# Design review: a minibinder against an Arcobacteraceae DUF3168 protein

The target is a DUF3168 domain-containing protein from Arcobacteraceae.

Target sequence: MAIDKAKAKVKKILSLDLIDAVGIINTQGNYIYLVGTRREDTLNTKYTFAISIMGHSLVGSSESSEQLLEQALKEIYDYEVGTAKDLEVSSKLVEFEELLGYVVTLSLIETTK

Starting binder sequence: SDELRRQVLEALREARRKAFGERRDLVEEAIREVERAEPEEIRQLGQIVLMNFPPFFSDERNQELLRLVREAKAAQQ

Predicted complex (target, then binder):
């Protein structure tokens, strides 16, 4: 419930279509999954998500994993400025088969009441 | 390779300490798969680990795994 609400907010921040990862990710695509939760205080919980960006596999697509990453980071930055929040964004380079990809982590703090 | 297998397992053990719920179950399954894998299967398993568990191990470990996967890929060509 609260996790689903926080995840939905991430999906609204980003223009990428994100697939909810249910188990091992082993195909190209853009995925989201929960990394963890941590209570910050009696009123607030931090929800940390991972976004796996593994490029497009479609013939004729010009978008690369790097272009998708840059787009996502800009969208997160715009949200941070517009709401005066820090989502603690970071990313890691990864590789699957012949494709480079990125795993982005970000955190939302939400009221737990 | 033996070094790649060792480093994949170390990353997964760190991930096991940090993950919970379904993600930890997936890490435990991955450990068993890597332990029983043939040497020629280790590169692909390392790539799966890099795709699924980077939030659960350090940046330094991620960089080392990526380097070793690339070396193993080059050696197979």
């Amino acid at each position: 419930m609260a996790i689903d609400k926080a995840k939905a907010k991430v999906k609204k921040i980003l223009s990428l279509d994100l697939i909810d990862a249910v188990g091992i990710i082993n195909t190209q695509g853009n995925y989201i999954y929960l990394v963890g939760t941590r209570r910050e205080d009696t009123l607030n919980t931090k929800y940390t998500f991972a976004i796996s960006i593994m490029g497009h596999s479609l013939v004729g697509s010009s978008e690369s994993s790097e272009q998708l990453l840059e787009q996502a980071l800009k969208e997160i930055y715009d949200y941070e400025v517009g709401t005066a929040k820090d989502l603690e964004v970071s990313s890691k380079l990864v590789e699957f088969e012949e494709l480079l990809g990125y795993v982005v982590t970000l955190s939302l703090i939400e009221t737990t009441k | 390779s033996d070094e790649l297998r060792r480093q994949v397992l170390e990353a997964l053990r760190e991930a096991r300490r940090k993950a919970f719920g379904e993600r930890r179950d997936l890490v435990e399954e991955a450990i068993r798969e890597v332990e029983r894998a043939e040497p020629e299967e280790i590169r692909q398993l390392g790539q799966i680990v890099l795709m699924n568990f980077p939030p659960f191990f350090s940046d330094e470990r991620n960089q080392e795994l990526l380097r070793l996967v690339r070396e193993a890929k080059a050696a197979q060509q």

All structures and binding outcomes here are computed predictions, not measurements.

## 1. F to Y at position 56

What F to Y at position 56 produces is weaker predicted binding. The binder's F56, in helix 3, rests against target V35. Tyrosine keeps that contact and adds a hydrogen bond to the V35 backbone, so the contacts do not explain the loss. The starting sequence remains the working design.

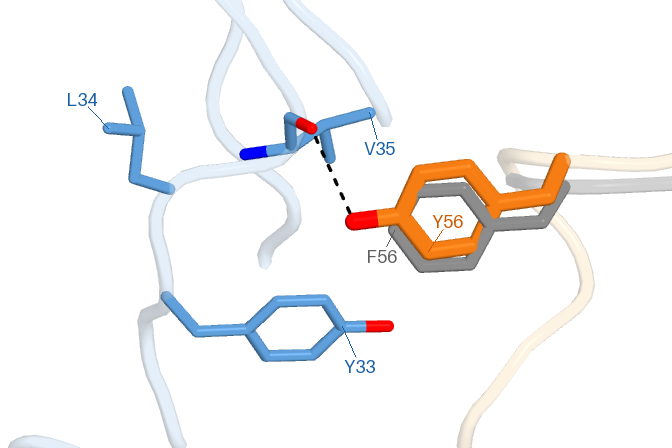
F to Y at position 56 near target Y33, L34 and V35, with the old side chain gray, the new one orange and target residues blue. In every panel, a dashed line is a polar contact in that particular model; the text counts only contacts that most of the models share.

## 2. R to M at position 23

The computed call on R to M at position 23 is strongly unfavorable. In the binder's helix 2, R23 lies against target Y33, whereas the mutant cannot be placed reliably. Arginine's flat, charged tip may suit the aromatic ring in a way methionine cannot match.

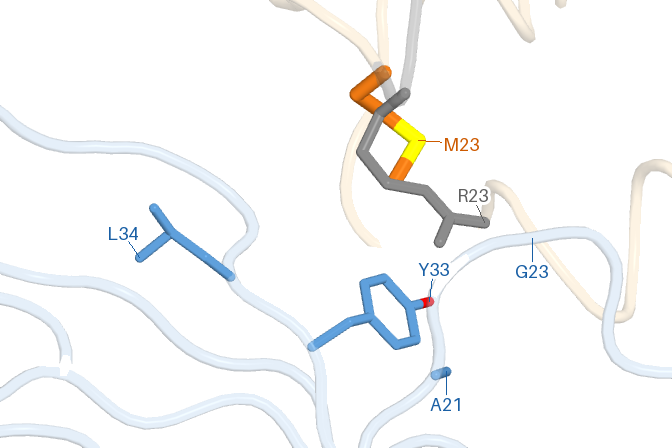
R to M at position 23, with target G23, Y33 and L34.

## 3. E to R at position 22

E to R at position 22 is expected to leave binding about as tight. This helix 2 residue trades a hydrogen bond to the backbone of target G23 for one to target V22, apparently an even exchange. The working design keeps glutamate.

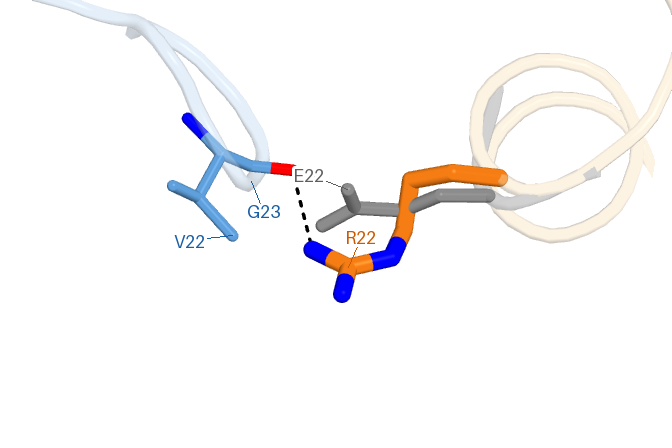
E to R at position 22, with target V22 and G23.

## 4. R to E at position 23

R to E at position 23 sharply weakens predicted affinity. The arginine that meets target Y33 is removed, and no dependable bound arrangement emerges. With neutral and acidic replacements both faring badly, arginine's charge or shape seems to matter.

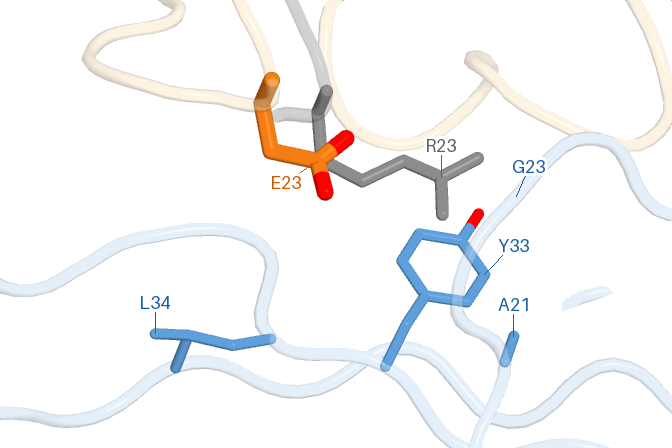
R to E at position 23, with target G23, Y33 and L34.

## 5. L to N at position 50

Applied to the working design, L to N at position 50 strongly disfavors modelled binding. The binder's L50, in helix 3, covers V94 on a target strand, while the mutant's placement is uncertain. A polar amide is probably a poor partner for that hydrophobic side chain.

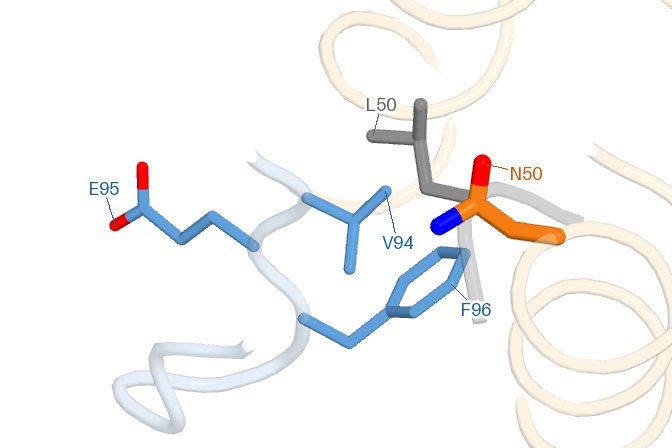
L to N at position 50, with target V94, E95 and F96.

## 6. F to A at position 56

With F to A at position 56, the complex is predicted to be far less stable. Its geometry is unresolved, but alanine's methyl group is presumably too small to replace the ring against target V35.

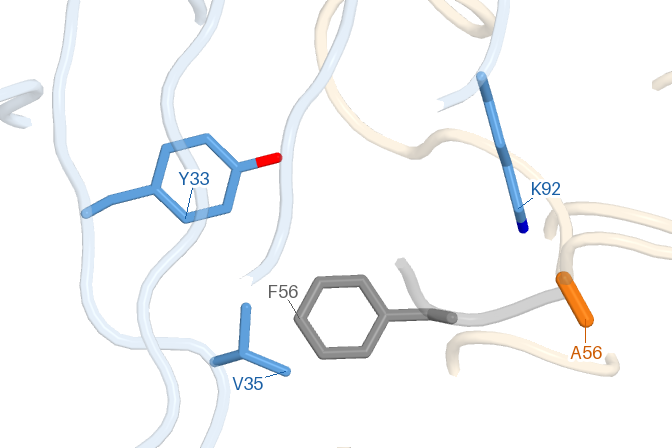
F to A at position 56, overlaid on the earlier design's pose beside target Y33, V35 and K92.

## 7. F to P at position 56

F to P at position 56 produces much weaker predicted binding. Again the ring facing target V35 is gone, and no convincing complex forms. A third consecutive proline may also distort the end of binder helix 3.

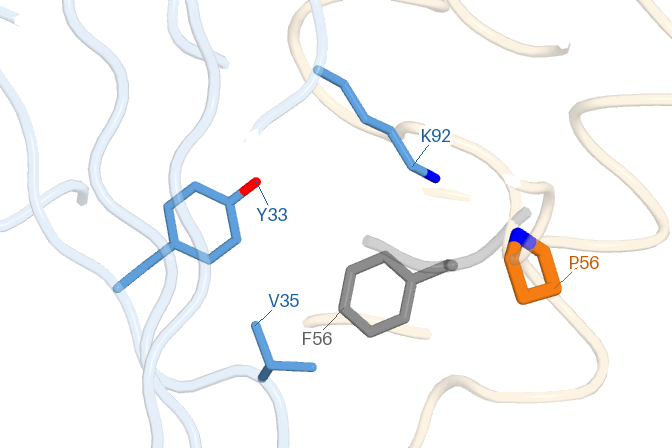
F to P at position 56, overlaid on the earlier design's pose beside target Y33, V35 and K92.

## 8. L to Y at position 26

For L to Y at position 26, the predicted effect on binding is unfavorable. The binder's L26, in helix 2, touches target loop residues G23 and I24. Tyrosine retains both and hydrogen-bonds to the G23 backbone. Its bulk may fit the loop less well, though the contacts show no clear penalty.

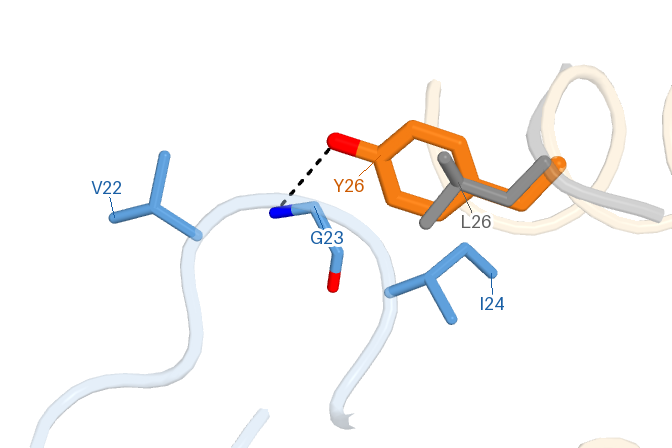
L to Y at position 26, with target V22, G23 and I24.

## 9. Q to R at position 44

Q to R at position 44 is expected to make the binder hold more tightly, and it enters the working design. Neither side chain makes lasting contact with the target from this helix 3 site, so contacts do not explain the gain. Longer-range attraction to acidic target residues is one possibility.

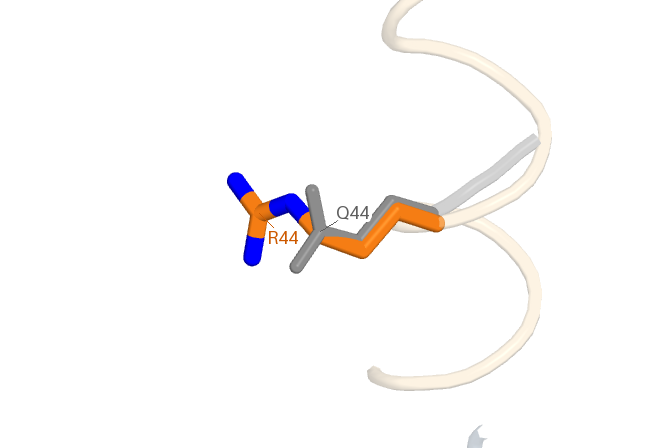
Q to R at position 44, with no target residue near enough to draw.

## 10. P to S at position 54

P to S at position 54 leaves predicted affinity about as it is, and is not adopted. Serine preserves this helix 3 residue's backbone hydrogen bond to target K92 but gives up proline's contact with target V103. Elsewhere, binder Q47 gains contact with target E95, while binder K73 loses its salt bridge to that glutamate.

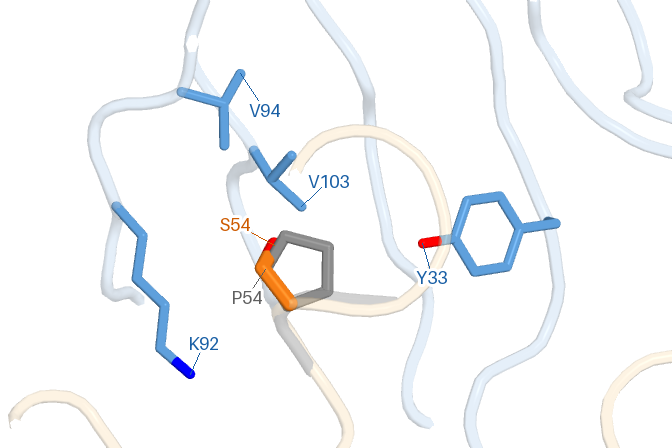
P to S at position 54, with target K92, V94 and V103.

## 11. I to L at position 48

In the working design, I to L at position 48 disfavors predicted binding. The binder's I48, in helix 3, only grazes target I24 and I25, whereas leucine settles against target N26 and F96. That fuller contact does not account for the poorer result.

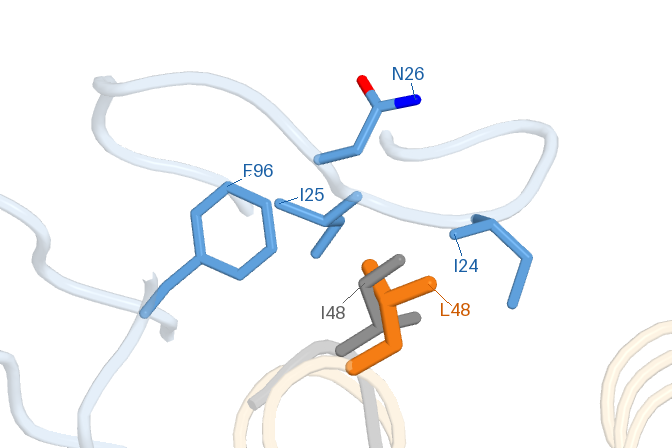
I to L at position 48, with target I24, I25, N26 and F96.

## 12. Q to G at position 47

Once the binder acquires Q to G at position 47, the modelled complex is more stable. In helix 3, Q47 leans on target F96 and hydrogen-bonds to the backbone of target E97, while glycine merely brushes target E95 and F96.

However, binder R44 now reaches target F96, and binder I48 engages target I24 and F96. Removing a side chain may let its neighbors seat more closely. G47 joins R44 in the working design.

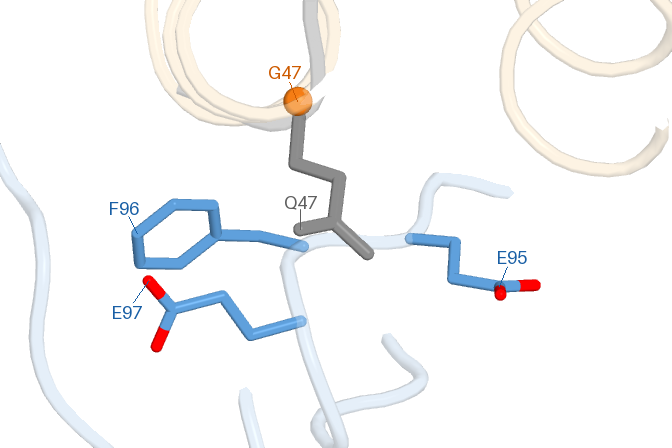
Q to G at position 47, with target E95, F96 and E97.

## 13. Substitutions at positions 54, 57, 62 and 66

Together, P to I at position 54, F to D at position 57, N to D at position 62 and L to Y at position 66 produce far weaker predicted binding. The original residues run from helix 3 through a loop into helix 4, contacting target K92, L93 and V103. The mutant has no trustworthy placement, and no single substitution can be blamed.

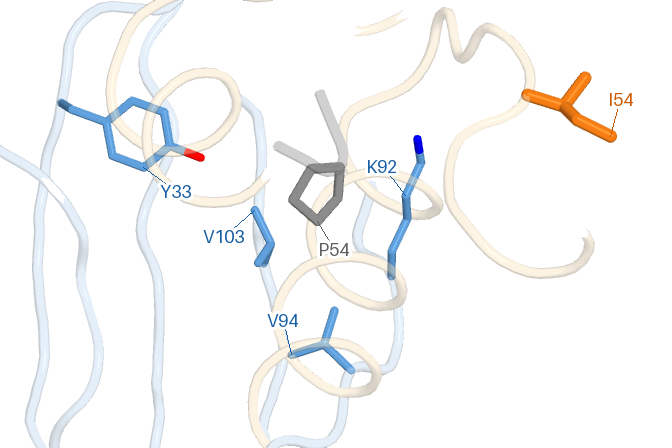
P to I at position 54, overlaid on the earlier design's pose beside target K92, V94 and V103.

## 14. F to Y at position 56

With binder R44 and G47 present, the computed call on F to Y at position 56 is neutral, and phenylalanine stays. Tyrosine again keeps the contact with target V35 and bonds to its backbone, while binder R23 loses a hydrogen bond to the backbone of target G23. The contrast with the first mutant suggests that tyrosine's effect depends on the rest of the binder.

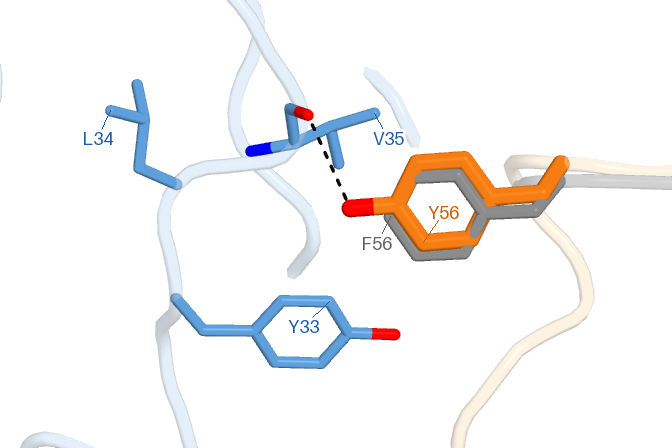
F to Y at position 56, with target Y33, L34 and V35.

## 15. P to Q at position 54

P to Q at position 54 is expected to leave the binder holding much less tightly. Glutamine touches target K92 but loses the backbone hydrogen bond to it, along with the contact to target V103.

Binder M51 gains a backbone hydrogen bond to target S52, but binder R44, I48 and M51 part from target F96, I24 and T27, respectively. Since serine is tolerated, glutamine's length probably displaces helix 3.

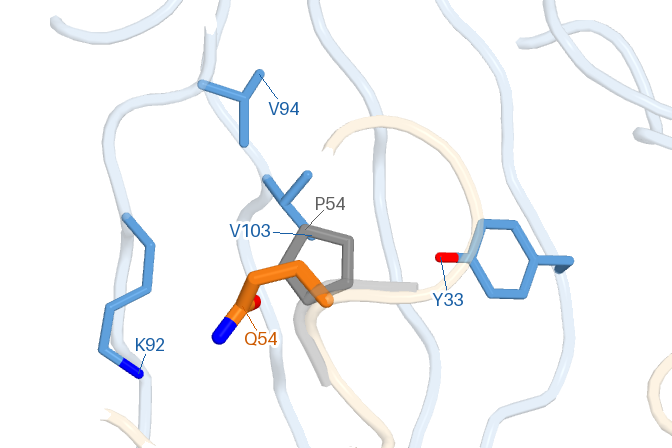
P to Q at position 54, with target K92, V94 and V103.

## 16. L to Y at position 50

L to Y at position 50 greatly weakens computed affinity. Tyrosine still covers target V94 and adds a hydrogen bond to the backbone of target L93. However, binder M51 leaves target I25 and T27 while gaining target L99, and binder F57 loses its backbone hydrogen bond to target K92. The ring seems too large to fit without shifting other contacts.

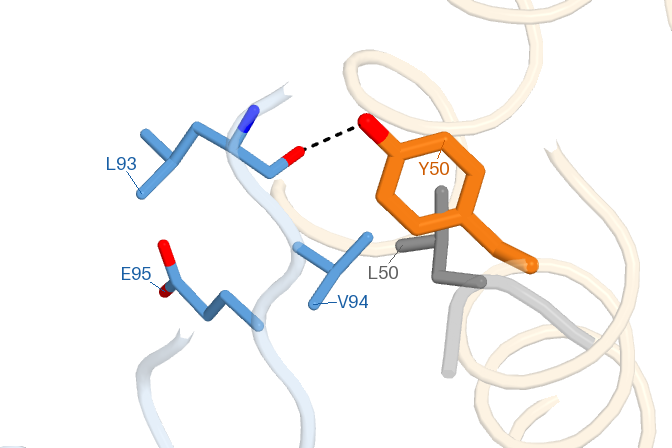
L to Y at position 50, with target L93, V94 and E95.

## 17. Substitutions at positions 23, 50, 51 and 55

Applied together, R to Y at position 23, L to K at position 50, M to I at position 51 and P to K at position 55 strongly disfavor predicted binding. The original residues cover a largely hydrophobic target surface, including I25, Y33, V35, M54, V94, F96 and V103. Burying lysines there is plausibly costly, but the mutant's binding mode is unresolved and the individual effects cannot be separated.

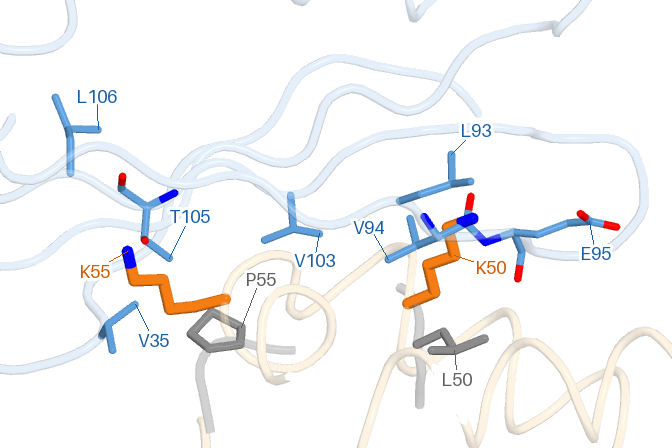
P to K at position 55 and L to K at position 50, overlaid on the earlier design's pose beside target V35, V94, V103 and T105.

## 18. Substitutions at positions 23, 52, 59 and 62

Given R to H at position 23, N to Q at position 52, D to L at position 59 and N to K at position 62, the predicted complex is far less stable. In the working design, R23, N52 and N62 hydrogen-bond to the target backbone at G23, I25 and L93, and binder D59 forms a salt bridge with target K92. The mutant cannot be positioned with confidence. Disrupting these polar contacts is a likely cause, though none is tested separately here.

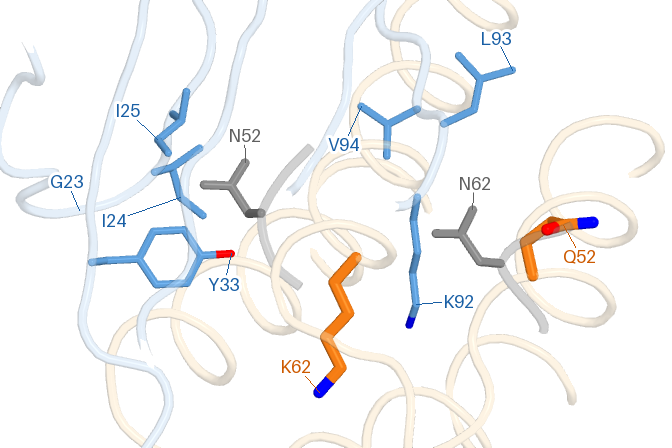
N to Q at position 52 and N to K at position 62, overlaid on the earlier design's pose beside target I25, Y33, K92 and L93.

## 19. Substitutions at positions 48, 51, 54 and 56

What I to L at position 48, M to V at position 51, P to S at position 54 and F to Y at position 56 produce is tighter predicted binding. All four are carried forward.

Binder L48 keeps target N26 and F96 but releases I24. Binder V51 retains target I25 and M54, drops N26, T27 and F96, and picks up V94. Binder S54 keeps the backbone bond to target K92 without touching V103, and binder Y56 adds a hydrogen bond to the backbone of target V35. Binder R23 loses its bond to target G23, and binder D59 its salt bridge with target K92.

Individually, L48, S54 and Y56 are neutral or worse, and V51 is never tested alone. The smaller valine may make room for the others, but the credit belongs to the combination.

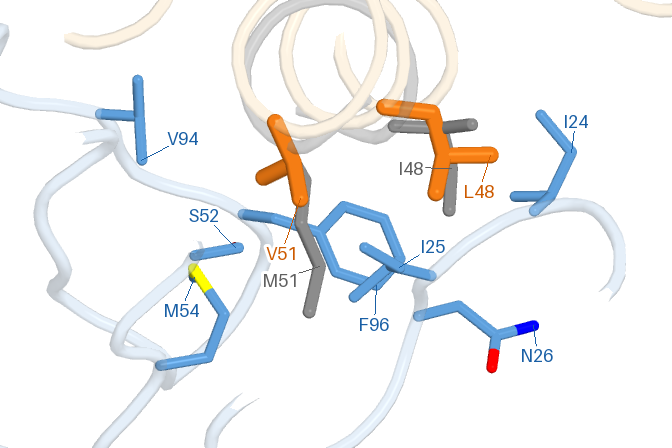
M to V at position 51 and I to L at position 48, with target I25, N26, M54, V94 and F96.

## The final design

The last mutant is the best overall, with far better predicted binding than the start. It carries R44, G47, L48, V51, S54 and Y56, all in helix 3.

Final sequence: SDELRRQVLEALREARRKAFGERRDLVEEAIREVERAEPEEIRRLGGLVLVNFSPYFSDERNQELLRLVREAKAAQQ

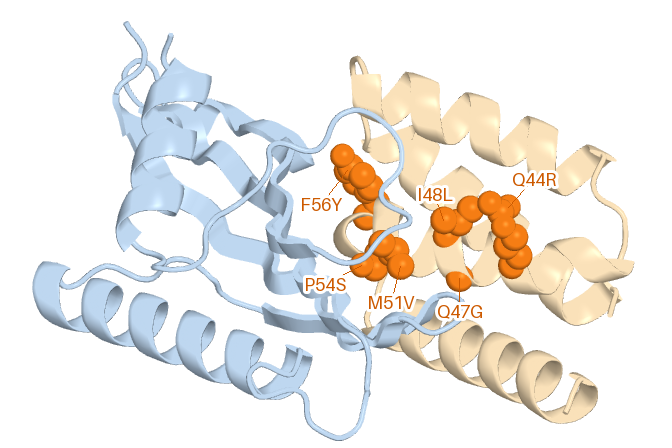
The final complex, with the target pale blue, the binder pale orange and side chains that differ from the start as orange spheres.

## What this target wants

The predictions favor a binder whose helix 3 fits closely against the target's hydrophobic strands and the loop around I24 and I25. That means leucine at binder position 50 against target V94, an aromatic ring at 56 against target V35, and compact proline or serine at 54, preserving the backbone bond to target K92. Glycine is favored at binder position 47 and arginine at 44, which in the final complex touches target F96 and forms a salt bridge with target E97. Binder L48 and V51 are supported only in combination with S54 and Y56.

In helix 2, the predictions favor arginine at 23 against target Y33 and leucine at 26 against target G23 and I24. Other contacts persist without being tested singly: binder N52, F57 and N62 hydrogen-bond to the target, binder P55 covers target V35, V103 and T105, and binder R70 and K73 pair with target E95.

The predictions argue against replacing binder R23, removing the ring at 56, putting a polar or bulky residue at 50, or lengthening the side chain at 54. An added hydrogen bond is not enough: tyrosine makes one at positions 26, 50 and 56, yet never improves predicted binding on its own.